The target was a DUF86 domain-containing protein with this sequence: MDTTESILTSVKKLLGIDESYTHFDADLIMHINSVFSILGQMGVGPKKGFAISGADEKWSDFLEDDPGRLALVKSYMHLKVRLLFDLPTASSAVDAMNRQISEFEWRLFVAADNAAREGESQNG

The starting design was a 67-residue minibinder: QEMDIKQLIKYLIKIIALTKKLIKVLKRIASSSSSSSSSDEAEAEALIEEIGRLGRLATRIIRIILQ

In silico complex, binder last:
Amino acid sequence: MDTTESILTSVKKLLGIDESYTHFDADLIMHINSVFSILGQMGVGPKKGFAISGADEKWSDFLEDDPGRLALVKSYMHLKVRLLFDLPTASSAVDAMNRQISEFEWRLFVAADNAAREGESQNG
Amino acid sequence: QEMDIKQLIKYLIKIIALTKKLIKVLKRIASSSSSSSSSDEAEAEALIEEIGRLGRLATRIIRIILQ
């Protein structure tokens, strides 16, 4: 998993937006940050919260050394931002995305809970 | 302005390519028995959704150009 990749650039890539085209960036950043807020509420990421302001913030700035959790975070981010920025017209596509979102939220919550327990046992 | 027009053209080119692919799928549906129609229908639906997505992105750019 590429942990040095820009968060904004990777979201743009999955949405089919060229990295060099920046005129959607403000809207995308707003949506991305709303998802980071949700992730923070789930216990995923830095305790004090996380937000981006441009293309410079990287996935490793959010979660270090956990490529399995980062894969889930990227998939979750993509689905959530897709619904916020570019809602599909087919209701079946939206339903499938929402079902997958629920599955990712469960897995991310479990993974965050396991990481917190490991951190507590090592903090001695 | 120049960046916006360039990106718009890229999306329009993709829309044309996907529309040609959709036409081929629709011709298969029109000419085939029902045995393969569910796979072709799923492909057509996916193509329609992607064309719609690119159209919405193109519309966003057009709004920026007209501002």

The site on the target had a greasy middle, made of I17, Y21, F24 and F85, with polar features on either side. The stretch from L15 to D18 offered backbone groups for hydrogen bonding and an acidic side chain, while R82 and D86 put opposite charges close together. The binder faced this surface with two helices, the first lying by target G16, D18 and Y21, the second running across F24, F85 and the charged pair.

All the structures and outcomes here were computed, and none was measured. Each mutant was compared with the baseline, meaning the best design up to that point.

The first mutant combined K14Y, R53M and L57D. In the starting binder, K14 had no steady contact, R53 hydrogen-bonded to the backbone of target L15 while sitting near R82, and L57 rested against target F85. From what the model said, the trio likely diminished binding. The mutant could not be placed reliably on the target, so there were no new contacts to read. Putting a charged aspartate against a phenylalanine ring was a plausible cause, though the three mutations could not be separated.

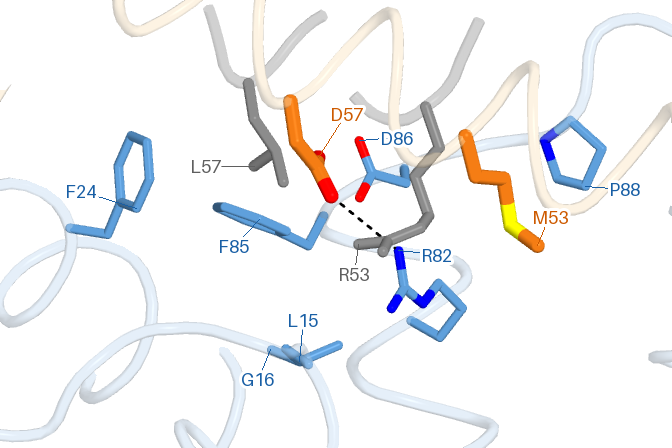
R53M and L57D near target L15, R82, F85 and D86, with old side chains in gray, new ones in orange and target residues in blue. These views use one predicted model apiece and draw its polar contacts as dashes; some don't hold up in repeat predictions, and the text doesn't count them.

R53H changed only the arginine that bonded to the target's L15 backbone and held its positive charge near R82. This mutation was expected to strengthen the complex, and it joined the baseline. The histidine kept the backbone bond, packed against target R82 and D86, and hydrogen-bonded to D86. A mostly neutral ring probably suited this spot because it could lie against the charged pair without repelling the arginine.

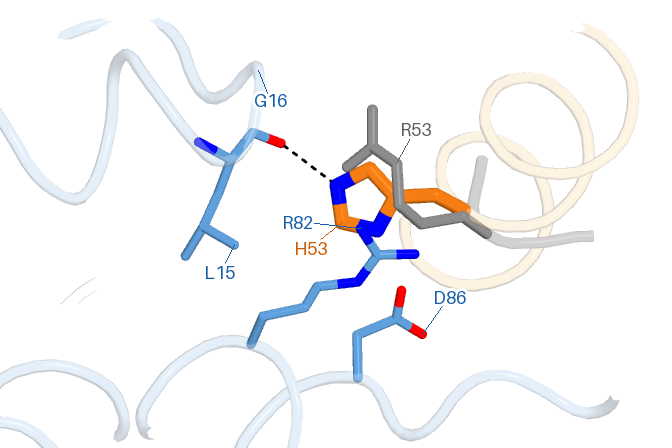
R53H beside target L15, G16, R82 and D86.

L57V shortened the binder side chain that leaned on target F85. The mutant was predicted to bind about as strongly as the baseline, so leucine stayed. Valine touched both F24 and F85 on the target, and contacts along the first helix shuffled, with binder Q7 gaining a bond to the target's G16 backbone as Y11 lost one. A smaller hydrophobic residue seemed acceptable here, with no net benefit.

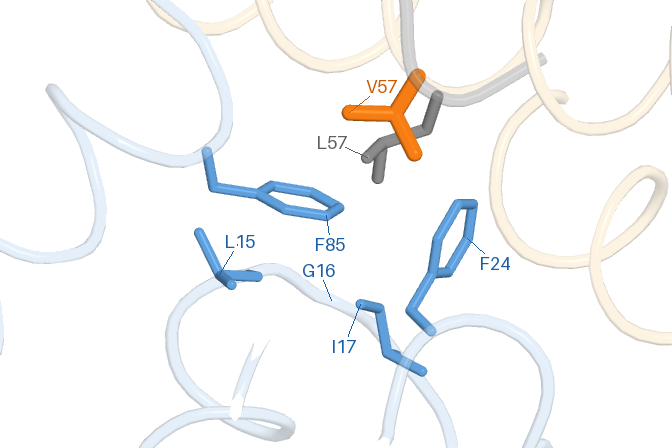
L57V with target I17, F24 and F85.

Y11F removed the hydroxyl from a binder tyrosine that hydrogen-bonded to the backbone of target G16. Per the model, it probably boosted affinity, and it was carried forward. The phenylalanine packed against target I17, as binder L57 now did too, and Q7 gained a bond to the backbone of target D18. Closer hydrophobic packing around I17 may have outweighed the loss of both the tyrosine's bond and a salt bridge between binder R60 and target D27.

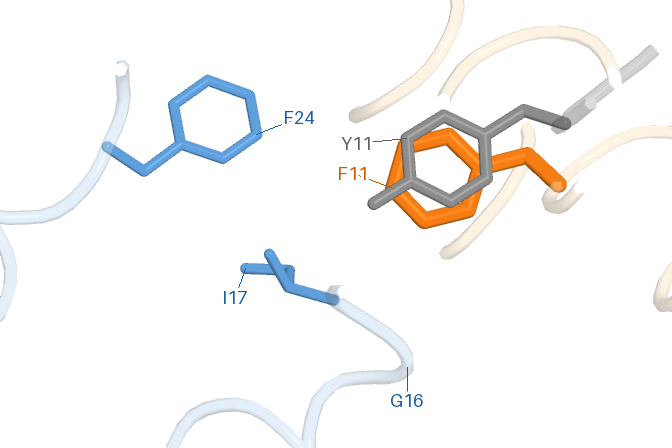
Y11F next to target G16, I17 and F24.

K14E, L57M and I61M came together. By now binder K14 reached the target's G16 backbone, L57 touched I17 and F85, and I61 sat against Y21 and F24. The model suggested that the combination enhanced binding, and all three entered the baseline. M57 spanned target I17, F24 and F85, M61 kept the partners of the isoleucine, and E14 made no lasting contact. Binder Q7 and K10 both picked up bonds to the G16 backbone, with K10 giving up its salt bridge to target D18. Flexible methionines may have fitted the aromatic surface more closely, but no single mutation could take the credit.

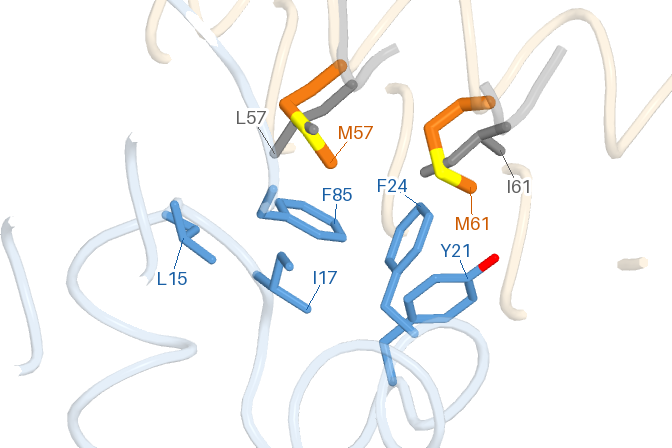
L57M and I61M against target I17, Y21, F24 and F85.

M57F put an aromatic ring in place of the methionine lying across target I17, F24 and F85. It was expected to weaken the complex greatly, and it was dropped. The prediction gave no trustworthy arrangement of the two proteins. Since leucine, valine and methionine had all been accommodated, the likely trouble was the bulk and rigidity of the ring.

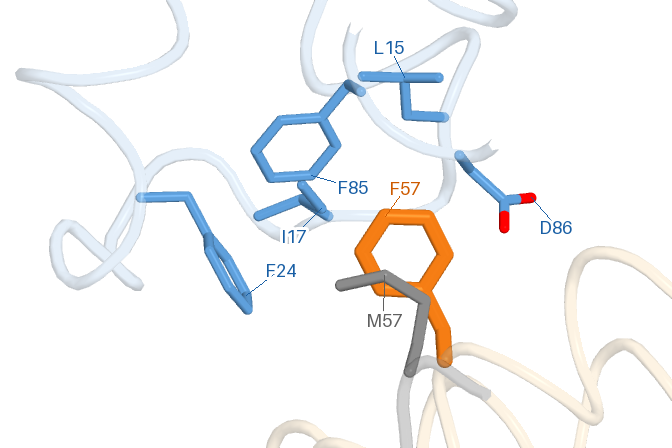
M57F among target I17, F24 and F85.

The next mutant carried M3E, H53R and M57N. Binder M3 had rested on target S20 and Y21, H53 had engaged L15, R82 and D86, and M57 had covered the hydrophobic middle. Predicted binding was far weaker than the baseline's, and the model found no dependable binding mode. Restoring arginine undid an earlier gain, and asparagine put a polar group on a greasy surface. Either could have hurt, and the part played by M3E was unknown.

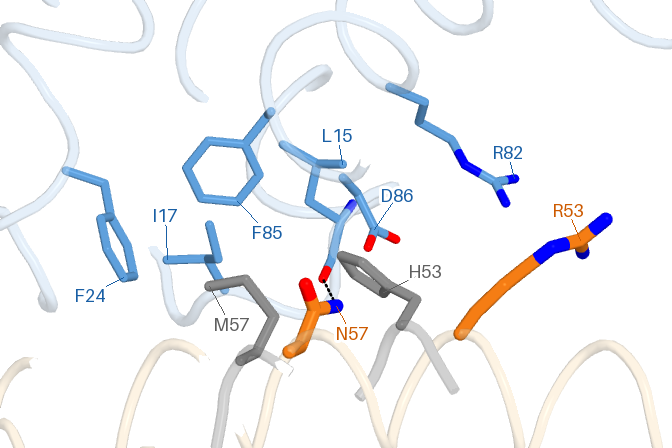
H53R and M57N near target F24, R82, F85 and D86.

Q7V replaced a binder glutamine that hydrogen-bonded to the backbone of target G16 and D18 while packing against I17 and Y21. According to the model, it probably lowered affinity sharply, and the binder's position became uncertain. Valine is short and has no polar side-chain atoms, so it presumably could not hold the target's loop as the glutamine amide had.

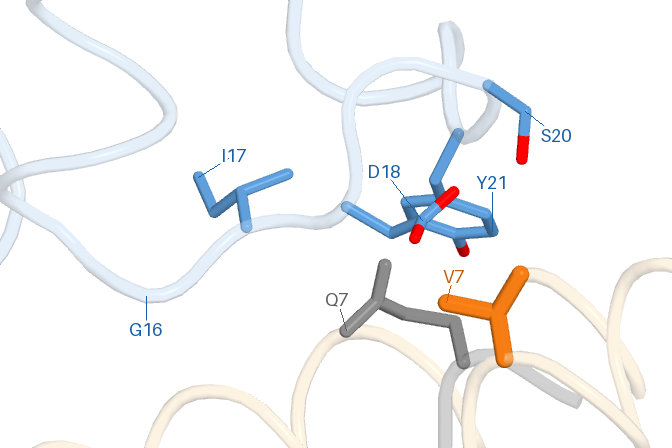
Q7V beside target G16, I17, D18 and Y21.

H53Y exchanged rings at the position that packed against target L15, R82 and D86 and bonded to both D86 and the L15 backbone. From what the model said, it likely had little effect on binding, and histidine was retained. Tyrosine preserved the packing and the backbone bond but made no hydrogen bond to D86. This suggested that histidine's advantage over arginine owed more to ring packing and relief of charge repulsion than to that particular bond.

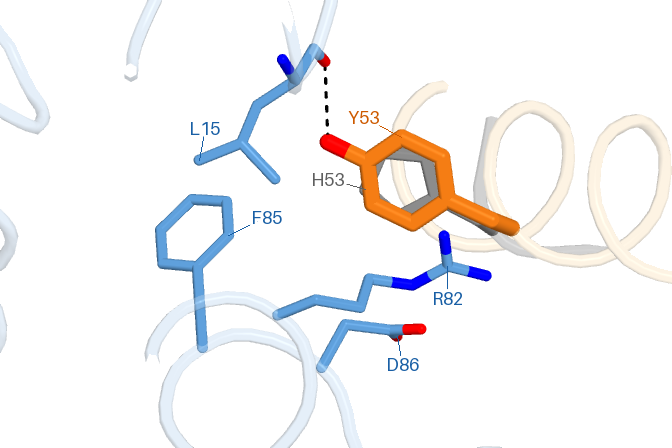
H53Y with target L15, R82, F85 and D86.

K10S trimmed a binder lysine that bonded to the target's G16 backbone and lay against D18. The complex was expected to be about as stable as before, so the baseline stood. Serine hydrogen-bonded to D18, and binder Q7 added packing against the same residue. One polar contact had apparently stood in for another.

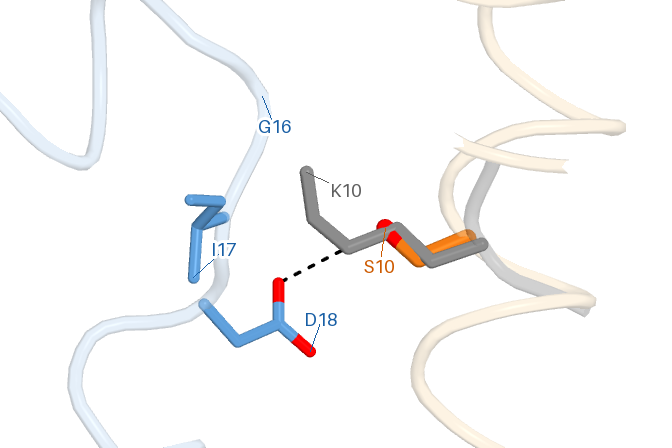
K10S near target G16, I17 and D18.

M3A, Q7M and E49D altered both helices. Binder M3 had touched target S20 and Y21, Q7 had held the G16 and D18 backbone, and E49 had formed a salt bridge with R82, close to D86 and P88. This mutant was computed to bind more weakly than the baseline and was set aside. A3 still touched Y21, M7 packed against the loop without bonding to it, and the shorter D49 only grazed target R82 and A93. Lost polar contacts at positions 7 and 49 were both reasonable suspects.

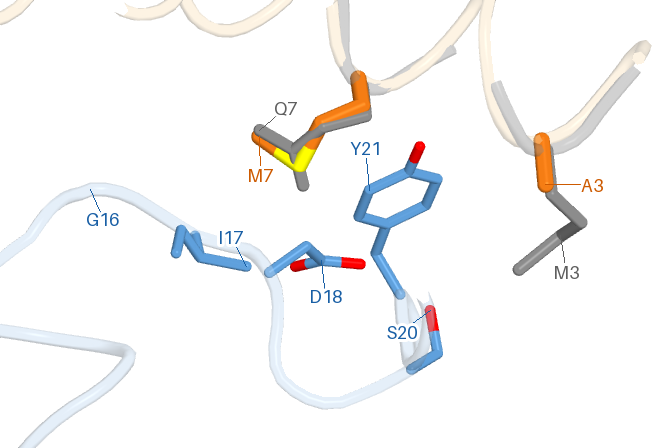
Q7M and M3A by target G16, I17, D18, S20 and Y21.

M61Y brought a tyrosine to the spot where the binder's methionine met target Y21 and F24. Per the model, it probably cut affinity by a wide margin, and no convincing complex emerged. Isoleucine and methionine had both fitted here, so the large, stiff ring may have lacked room against the target's own aromatics.

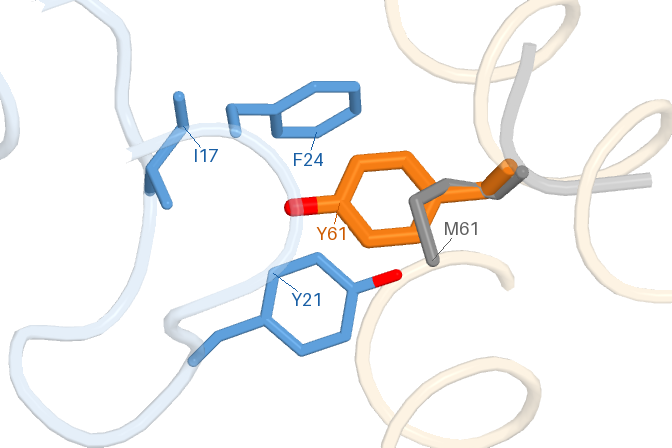
M61Y facing target I17, Y21 and F24.

Another mutant joined M3G, F11W and A46K. Binder M3 had packed against target S20 and Y21, F11 had packed against G16 and I17, and A46 had no regular partner. The model indicated that binding was likely much diminished, and it could not settle on a placement. Tryptophan may have been too large for the space by the loop, or glycine may have loosened the start of the helix, but neither idea was tested alone.

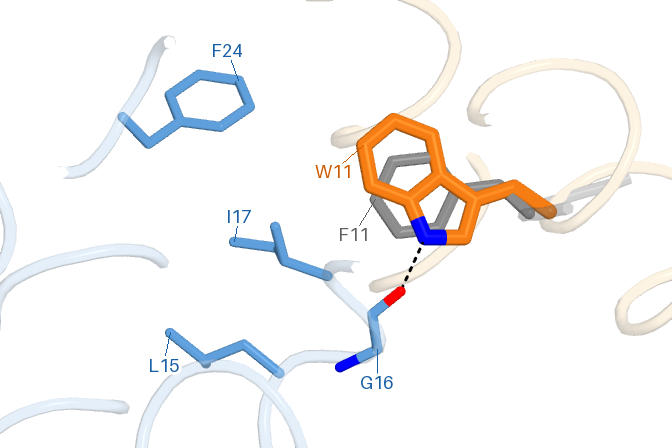
F11W near target L15, G16, I17 and F24.

Q7M was then made by itself, removing the amide that bonded to the backbone of target G16 and D18. It was expected to weaken the complex severely, and glutamine stayed. Methionine packed against target I17, D18 and Y21 but supplied neither bond. Binder K10 also traded its G16 bond for a salt bridge to D18, and F11 lost touch with I17. Together with Q7V, this implied that packing could not replace the glutamine's hydrogen bonds. The contacts did not explain why Q7M fared worse alone than alongside M3A and E49D.

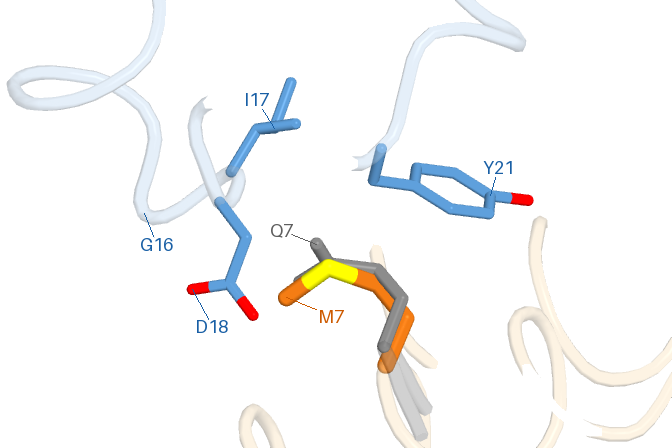
Q7M against target G16, I17, D18 and Y21.

E50R reversed the charge of a binder glutamate that formed a salt bridge with target R82. Modelled binding was about level with the baseline, and the mutation was not kept. The arginine found a hydrogen bond to the backbone of target L14, while neighbouring binder E49 no longer sat close to D86 or touched P88. The new bond and the eased repulsion between acids may have offset the missing salt bridge.

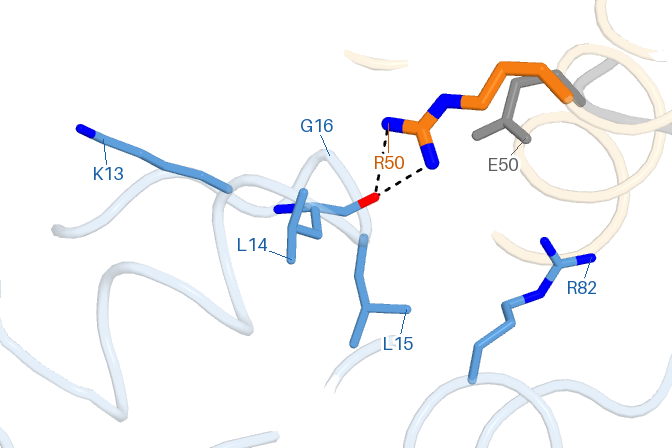
E50R with target K13, L14, L15 and R82.

M57Q swapped the methionine on target I17, F24 and F85 for a polar residue of similar length. By the model's estimate, affinity probably fell steeply, so methionine remained. Glutamine hydrogen-bonded to target D86 and gave up the hydrophobic packing. Because size had changed little, this was the clearest sign that the position needed a nonpolar side chain.

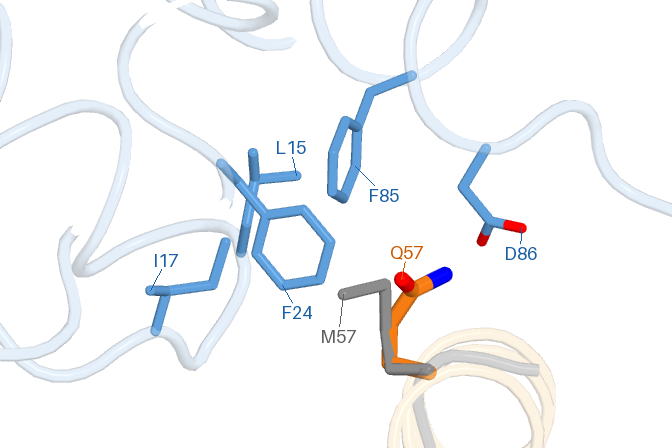
M57Q among target I17, F24, F85 and D86.

Q1S, M3S and L18T introduced small hydroxyl-bearing residues into the binder. Of the originals, only M3 had steady contacts, with target S20 and Y21. From what the model said, the set likely enhanced binding, and it became the baseline. S3 still touched Y21, S1 and T18 had no consistent partners, and binder M57 lost its contact with target I17. The contacts did not account for the gain or show which mutation produced it.

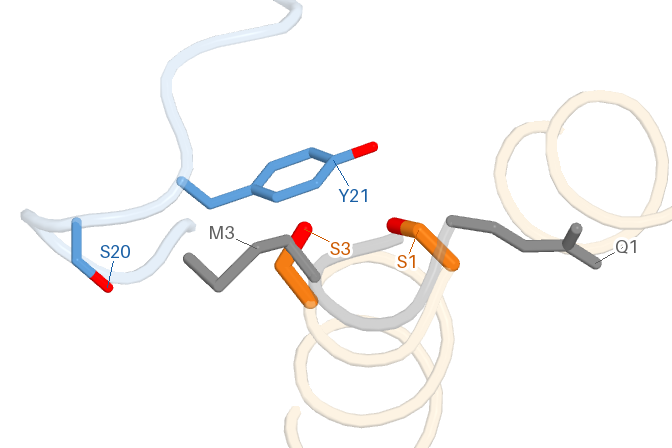
M3S and Q1S with target S20 and Y21.

I29L, S31K and S37A changed binder residues in the first helix and the loop after it, none of which held steady contact with the target. They were expected to leave the complex essentially unchanged and were not adopted. The replacements made no lasting contacts either, probably because they lay too far from the site.

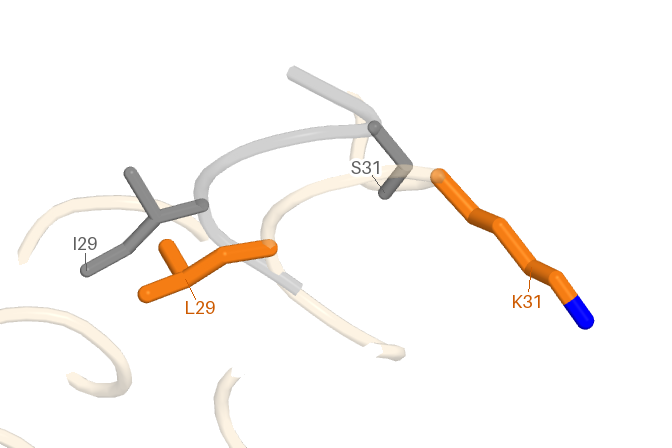
I29L and S31K, with no target residue near enough to be drawn.

The best design overall was the baseline reached with Q1S, M3S and L18T, which also carried Y11F, K14E, R53H, L57M and I61M. It was predicted to bind far better than the starting design, and its interface was modelled with confidence.

Its sequence was: SESDIKQLIKFLIEIIATTKKLIKVLKRIASSSSSSSSSDEAEAEALIEEIGHLGRMATRMIRIILQ

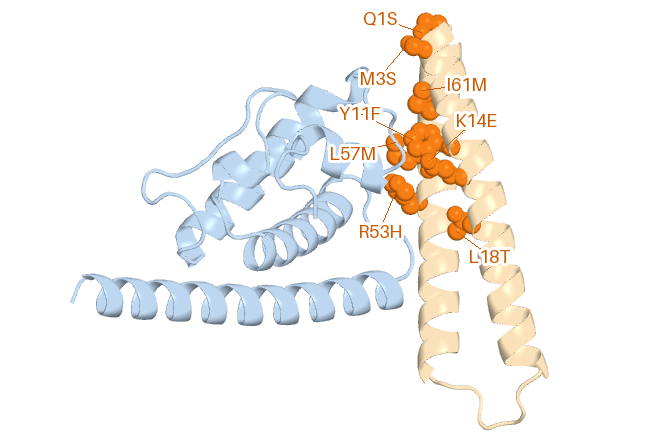
The whole final complex, with the target in pale blue, the binder in pale orange and side chains that differ from the start as orange spheres.

On the binder's first helix, the predictions favored a glutamine at position 7 to hydrogen-bond with the backbone of target G16 and D18, and a phenylalanine at 11 to pack against I17. On the second helix, they favored nonaromatic hydrophobic residues at 57 and 61 to cover target Y21, F24 and F85, with methionine at both in the best design. Position 53 did best with a largely neutral ring, histidine or tyrosine, against target R82 and D86. Binder D4, R56, R60 and I64 also lined the interface but were never varied, and E49, which paired with target R82, was changed only in combination. Positions 10 and 50 each accepted another polar residue, and position 3 could be as small as serine.

The predictions argued against hydrophobic replacements for Q7, aromatic rings at 57 or 61, polar or charged residues at 57, and arginine at 53 beside the target's R82. The designs they preferred met the target's loop backbone with hydrogen bonds and its aromatic middle with nonpolar side chains slim enough to fit.